Designing a minibinder for a deoxynucleoside monophosphate kinase

The target is a deoxynucleoside monophosphate kinase from a viral metagenome.

Target sequence: MSIILIRGYSHSGKDFAGNILCTQYGYQRVAFADSLKQMVADLYPISIEMLHTQEGKRQICEQDPLKRTYRQILIDEAIRVRTIDDNCFAKACCKEIQQKNMERVVITDWRYPNELEVVQSYFPHRTILPLCVVRSSQKESPVCDRSEYQLQNRQHDYTLINNMDESLYQEIDTFMNSSTMRLHSHPI

Starting binder sequence: MASRAELRKELGAIFRRVMEKYSDKSEEVRDEAYKEYVYLIIGGDVSDEEIEEVLARFRALLRE

Folding the sequences together gives this model.
């Protein structure tokens, strides 16, 4: 009963890796941002489906007095929630995992050290595996945001190389059969 | 009787009005309202009755 946390820069292929784990290895996908997206969809006249795509997030909320894009609203609300409780989204994610009795979980949007700490606190008897996805041509994040660099100093996370082709399937198969998957809970 | 989804939408709308009304006023009022809203929407497993109680508190703030 493992929980995999995927980190990597924007556009590194985290969602691709997460999808392979779900479709080929029976994982259930959750995201730390799920509760934020639901909150924004409840608070603003925004369809939650629009919050799951880059194109959707570029839309302007016409009923917002500041005429912000959906992405800007998500960023602003996330900052405010984290000012109150920096662990709030991670706790909400863990409560969902508990309430739904999820056994194989992949969290695809890990960006902060405290998110791993919260998951470890909620599930001290489960195998919790940090996983890094790197696109082979990518040296820097394509997005200028501090959240892209909060985990960059971590050592020893299992790393998948994404060549933007079918080789990622083999990388994940190797990971799933690795001694790291079977023997280590992961470096912390 | 309003559905859970209708209550959440009403709560969001009223919460936005509270935050706007107090935008240049007491920070304590804004902070407490935001904490209640976050608890209900993100952090809590709450009943419809709890949502109605917070709605009533937010409506009272708008009348002040």
């Amino acid at each position: 009963m493992s929980i995999i946390l995927i980190r990597g820069y924007s556009h590194s292929g985290k969602d691709f890796a997460g999808n392979i784990l779900c479709t080929q290895y029976g994982y259930q996908r959750v995201a730390f941002a799920d509760s934020l997206k639901q909150m924004v969809a409840d608070l603003y006249p925004i369809s939650i489906e629009m919050l799951h795509t880059q194109e959707g997030k570029r839309q302007i909320c016409e009923q917002d007095p500041l005429k912000r894009t959906y992405r800007q609203i998500l960023i602003d609300e996330a900052i405010r929630v984290r000012t109150i409780d920096d662990n709030c989204f991670a706790k909400a994610c863990c409560k969902e995992i508990q309430q739904k009795n999820m056994e194989r979980v992949v969290i695809t949007d890990w960006r902060y050290p405290n998110e791993l700490e919260v998951v470890q606190s909620y599930f001290p008897h489960r195998t919790i595996l940090p996983l890094c996805v790197v696109r082979s041509s990518q040296k820097e994040s394509p997005v200028c945001d501090r959240s892209e660099y909060q985990l960059q100093n971590r050592q020893h996370d299992y790393t998948l190389i994404n060549n933007m082709d079918e080789s990622l399937y083999q990388e994940i198969d190797t990971f799933m059969n690795s001694s790291t998957m079977r023997l280590h809970s992961h470096p912390i | 009787m309003a559905s859970r989804a209708e209550l959440r939408k009403e709560l969001g709308a009223i919460f936005r009005r509270v935050m706007e009304k107090y935008s240049d006023k007491s920070e304590e009022v804004r902070d407490e309202a935001y904490k209640e809203y976050v608890y209900l929407i993100i952090g809590g497993d709450v009943s419809d009755e709890e949502i109605e109680e917070v709605l009533a508190r937010f409506r009272a703030l708008l009348r002040e």

All structures and effects on binding described here are computed predictions, not laboratory measurements.

Trial 1 makes two substitutions in the binder's second helix, Glu27Lys and Gly43Leu. Glu27 has no lasting contact with the target, while Gly43 makes a backbone hydrogen bond to the target's Lys95. What happens to predicted affinity?

Result: It rises, and this design becomes the template, the best so far and the basis for further trials. The binder's Leu43 keeps the hydrogen bond and rests against the target's Cys88, Lys91 and Ala92, while Lys27 stays off the interface. Leucine plausibly covers nonpolar surface that glycine leaves bare, though the two substitutions are not tested separately.

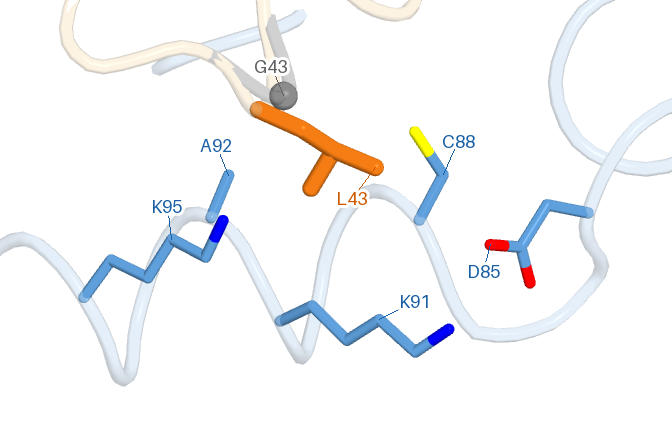
Gly43Leu, with the old residue in gray, the new in orange, and target residues including Cys88, Lys91, Ala92 and Lys95 in blue. Dashes in these pictures mark polar contacts in a single prediction; some don't hold up in repeat predictions, and the text doesn't count them.

Trial 2 shortens Ile51, a third-helix residue that does not engage the target. Is the Ile51Val variant predicted to bind worse than the template?

Result: No, it is about equivalent, and Ile51 stays. Valine makes no contact either, so the missing methyl group probably matters little to the interface.

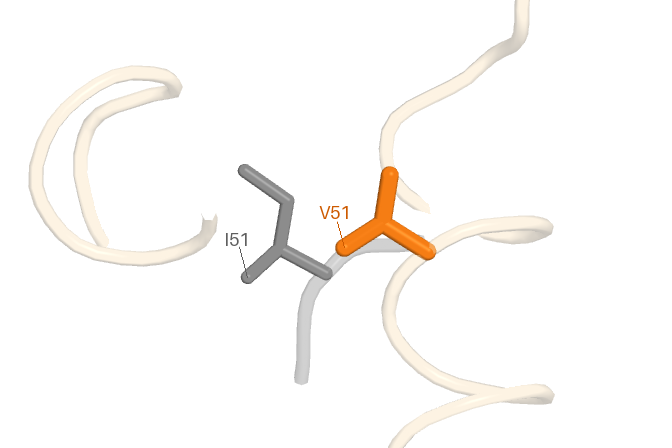
Ile51Val, with no target residue near enough to be drawn.

Trial 3 introduces Gly12Asp in the first helix, where glycine just grazes the target's Asp42 and Leu43. Is this variant worth pursuing for binding?

Result: No, it is predicted to bind worse and is dropped. Asp12 places a negative charge near the target's Asp42. The likely repulsion seems to outweigh a new hydrogen bond from the binder's Arg16 to the backbone of that same residue.

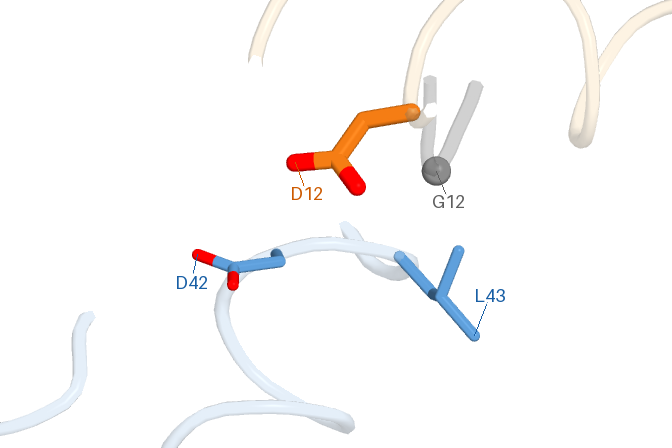
Gly12Asp beside the target's Asp42 and Leu43.

Trial 4 concerns Asp45, a binder loop residue with no stable target contact. Suppose Asp45Thr were present. Would the design become a poorer binder?

Result: No, it is predicted to be about as good as before, and the template is unchanged. Thr45 only brushes the target's Gln99, probably too lightly to matter.

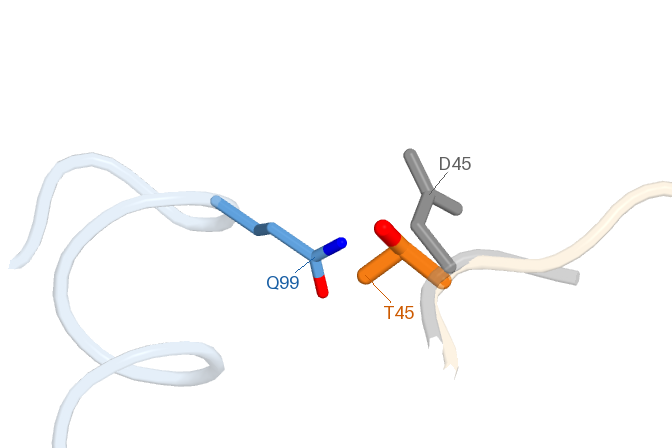
Asp45Thr with the target's Gln99.

Trial 5 returns to the first helix, where the template's Arg16 lies against the target's Tyr44. Does Arg16Met make the binder stick better?

Result: Yes, predicted binding improves, and Met16 joins the template. It touches the target's Leu43 as well as Tyr44. A flexible, uncharged side chain probably suits this hydrophobic patch better than arginine, whose charged tip is costly to shield from water.

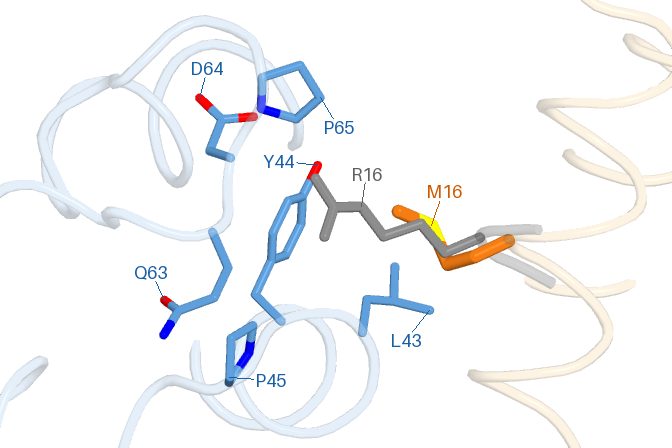
Arg16Met among target residues including Leu43, Tyr44 and Pro45.

Trial 6 changes Tyr37, which reaches from the second helix to the target's Met39 and Leu43. What happens to predicted affinity when Tyr37Met is introduced?

Result: It falls, so tyrosine stays. Met37 keeps the contact with the target's Leu43 but loses Met39. Elsewhere, the binder's Tyr39 leaves the target's Ile84, and its Tyr34 gains a hydrogen bond to the backbone of the target's Glu77. The poorer hydrophobic coverage is a likely cause.

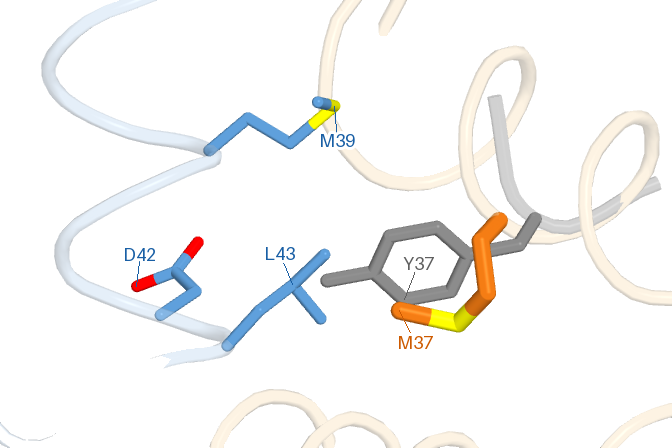
Tyr37Met with the target's Met39, Asp42 and Leu43.

Trial 7 combines Met16Leu and Ile42Phe. Met16 sits on the target's Leu43 and Tyr44, and Ile42 nestles among its Ser35, Met39, Cys88 and Phe89. Is this variant predicted to bind worse than the template?

Result: Yes, it is worse, and neither substitution is kept. Both new residues retain their partners, and Phe42 adds the target's Val81, but the binder's Leu43 loses touch with the target's Ala92. The ring may be too bulky for its site and displace its neighbor, although Leu16 could also be responsible.

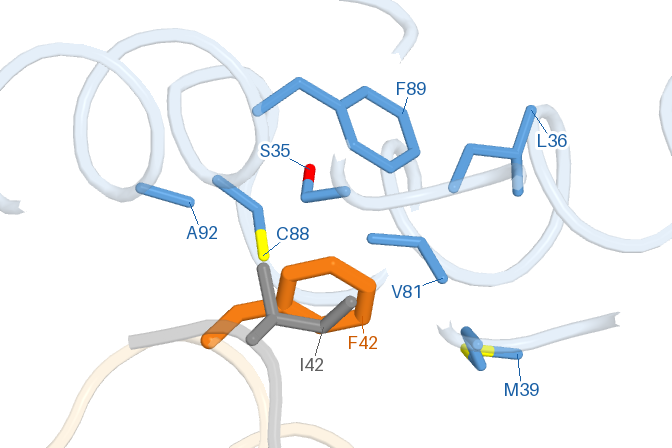
Ile42Phe among target residues including Ser35, Met39, Val81, Cys88 and Phe89.

Trial 8 makes Phe15Trp and Tyr34Trp. Phe15 rests on the target's Leu43, while Tyr34 hydrogen-bonds to its Glu77 and lies across Arg80, Val81 and Ile84. Is this variant worth pursuing for binding?

Result: No, it is predicted to bind far worse and is set aside. Trp15 adds a contact with the target's Arg80. Trp34 keeps the tyrosine's packing, reaches the target's Met39, and trades the Glu77 hydrogen bond for one to the Arg80 backbone. The contacts alone do not explain so large a loss. Two large rings meeting at Arg80 may crowd the interface, but neither can be singled out.

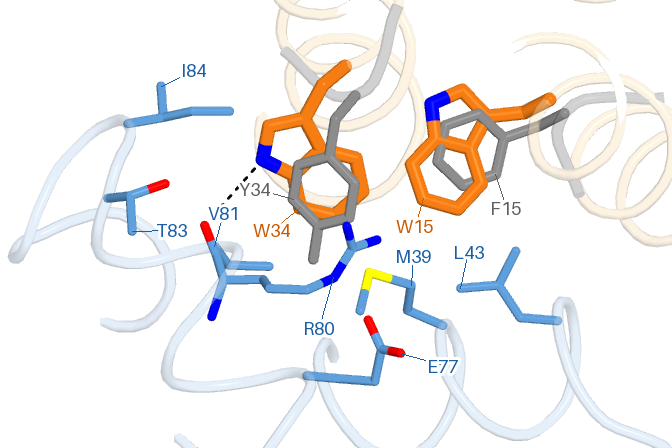
Phe15Trp and Tyr34Trp with target residues including Met39, Leu43, Glu77 and Arg80.

Trial 9 changes only Tyr34, with its hydrogen bond to the target's Glu77 and its contacts with Arg80, Val81 and Ile84. Suppose Tyr34Leu were present. Would the design become a poorer binder?

Result: No, it is predicted to be a better one, and Leu34 enters the template. Leucine touches just the target's Arg80 and Ile84. The binder's Phe15 now reaches Arg80 too, while its Leu43 loses the target's Ala92. A smaller side chain may let both helices settle around Arg80, a fit apparently worth more than the hydrogen bond.

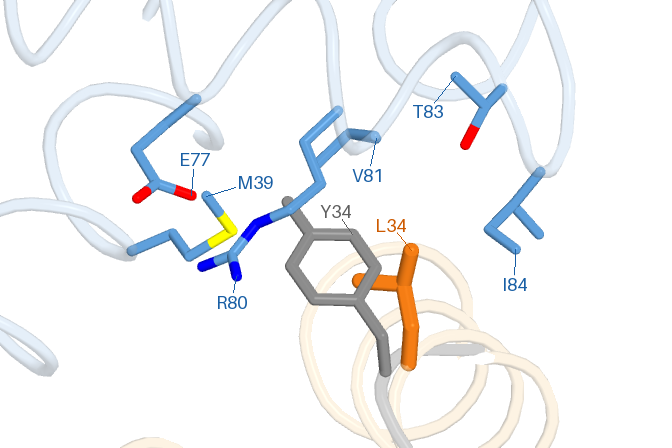
Tyr34Leu with target residues including Glu77, Arg80, Val81 and Ile84.

Trial 10 pairs Leu34Tyr with Glu36Ser. Leu34 lies on the target's Arg80 and Ile84, and Glu36 has no regular partner on the target. Do these substitutions make the binder stick better?

Result: No, predicted binding gets worse, and the template stands. Tyr34 recovers its earlier contacts, and Ser36 makes none. The binder's Phe15 leaves the target's Arg80, its Arg8 stops packing against the target's Asp42, and its Ile42 exchanges the target's Ser35 for Val81. Given trial 9, the returning tyrosine is the likelier cause, though serine may contribute.

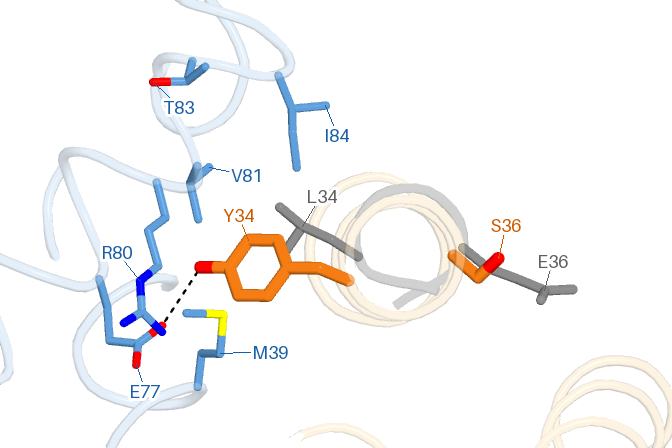
Leu34Tyr and Glu36Ser with target residues including Glu77, Arg80, Val81 and Ile84.

Trial 11 moves to Ser26, in a binder loop that does not engage the target here. What happens to predicted affinity when Ser26Asp is introduced?

Result: It holds steady, and Ser26 stays. Unlike Asp12, this aspartate has no target residue nearby, which is probably why its charge is tolerated.

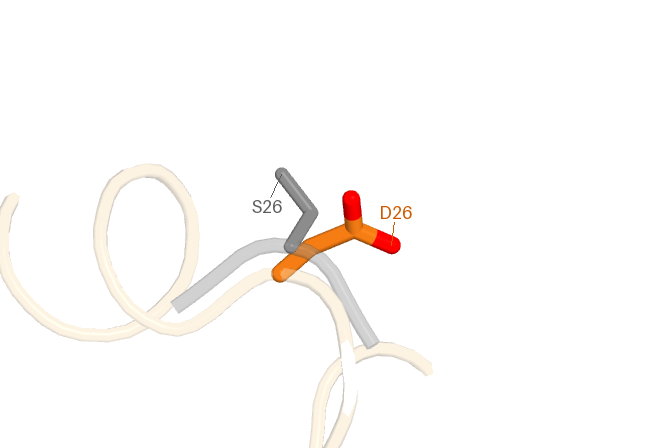
Ser26Asp, with no target residue close enough to show.

Trial 12 alters Ile41 in the second helix, which in this template only skims the target's Asp42. Is the Ile41Met variant predicted to bind worse than the template?

Result: No, it is roughly equivalent, and it is not carried forward. Met41 finds no lasting contact, and the binder's Ile42 loses the target's Ser35. Both changes appear to be of little consequence.

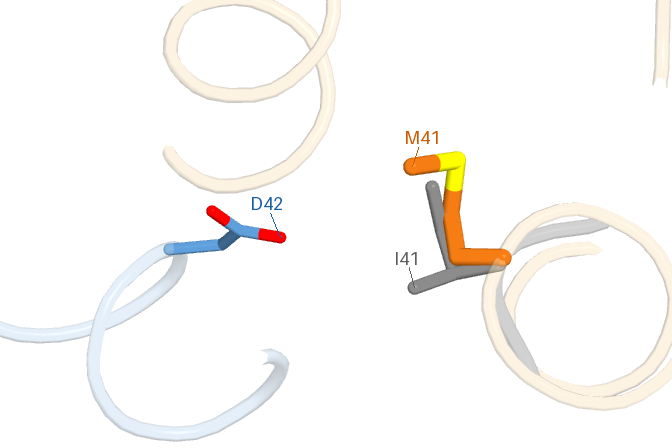
Ile41Met with the target's Asp42.

Trial 13 revisits Tyr37, still resting on the target's Met39 and Leu43. Is the Tyr37Leu variant worth pursuing for binding?

Result: Not for binding, which is predicted to be about unchanged, so Tyr37 remains. Leucine keeps both partners, whereas methionine kept only one, suggesting that coverage matters more than an aromatic ring. Nearby shifts may cancel out: the binder's Val38 and Ile41 reach the target's Cys88, and Ile41 also meets Met39, while the binder's Ile42 loses the target's Ser35, Met39 and Phe89.

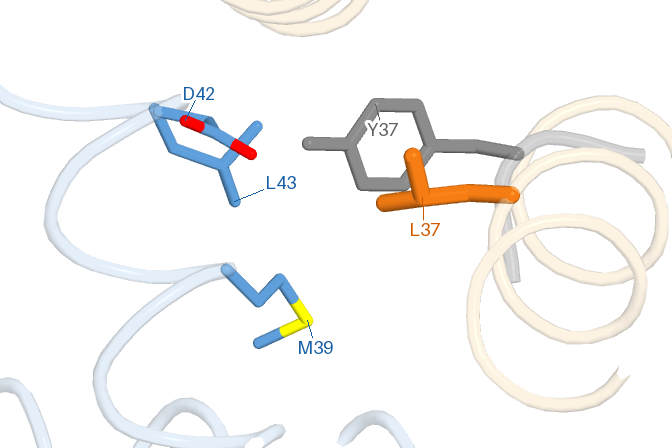
Tyr37Leu with the target's Met39, Asp42 and Leu43.

Trial 14 concerns Arg4, near the start of the first helix and without a persistent target contact. Suppose Arg4Val were present. Would the design become a poorer binder?

Result: No, it is predicted to be a better one, and Val4 joins the template. Valine does not engage the target either, but the binder's Ile41 now lies against the target's Met39. Any benefit is presumably indirect, and the contacts do not show how it arises.

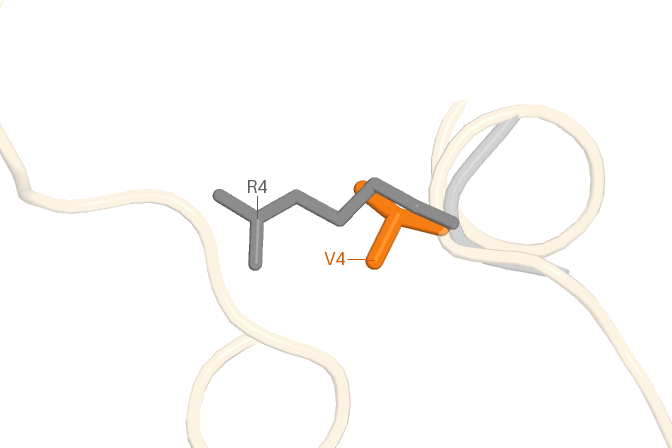
Arg4Val, with no target residue within drawing range.

Trial 15 combines Arg8Leu and Leu43Phe. Arg8 packs against the target's Asp42 and forms a salt bridge with it. The binder's Leu43 touches the target's Cys88 and Lys91 and makes a backbone hydrogen bond to Lys95. Do these substitutions make the binder stick better?

Result: No, predicted binding is far worse, and both are discarded. The binder can no longer be placed reliably on the target, so new contacts cannot be assigned. Leucine cannot form the salt bridge, and phenylalanine may fit poorly where leucine sat. Either or both could explain the loss.

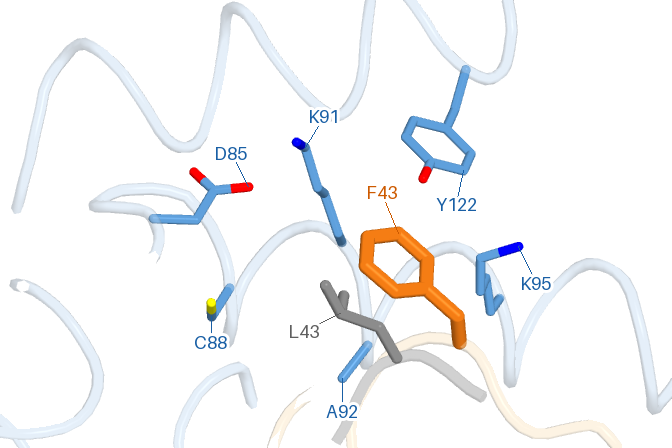
Leu43Phe with target residues including Cys88, Lys91, Ala92 and Lys95.

The best design overall is the template from trial 14, carrying Arg4Val, Arg16Met, Glu27Lys, Tyr34Leu and Gly43Leu. It is predicted to bind far better than the starting design, with a confidently modelled interface.

Final binder sequence: MASVAELRKELGAIFMRVMEKYSDKSKEVRDEALKEYVYLIILGDVSDEEIEEVLARFRALLRE

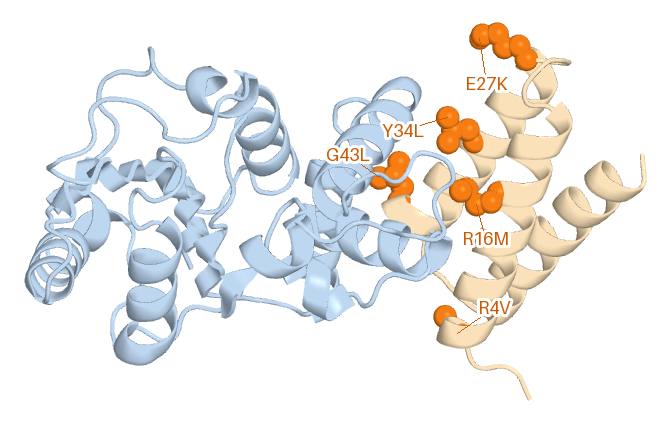
The whole final complex, with the target in pale blue, the binder in pale orange, and side chains that differ from the start as orange spheres.

Against this target, the predictions favor moderately sized hydrophobic side chains laid over a largely helical surface. On the binder's first helix, that means Phe15 against the target's Leu43 and Arg80, and methionine at position 16 against its Leu43 and Tyr44. On the second helix, leucine is preferred to tyrosine at position 34, and tyrosine or leucine at position 37 spans the target's Met39 and Leu43. The binder's Lys35, Val38 and Tyr39 surround the target's Ile84, Ile41 and Ile42 meet its Met39, and Ile42 and Leu43 cover the area around its Cys88.

The favored design also keeps the salt bridge from its Arg8 to the target's Asp42, and hydrogen bonds from its Lys9 to the target's Ala41 backbone and from its Leu43 backbone to the target's Lys95. Valine at position 4 is favored for reasons that remain unclear. The predictions argue against a negative charge at position 12 and methionine at position 37. They also suggest caution with larger aromatic rings at positions 15, 34, 42 and 43 and with removing Arg8, though those substitutions appear only in pairs.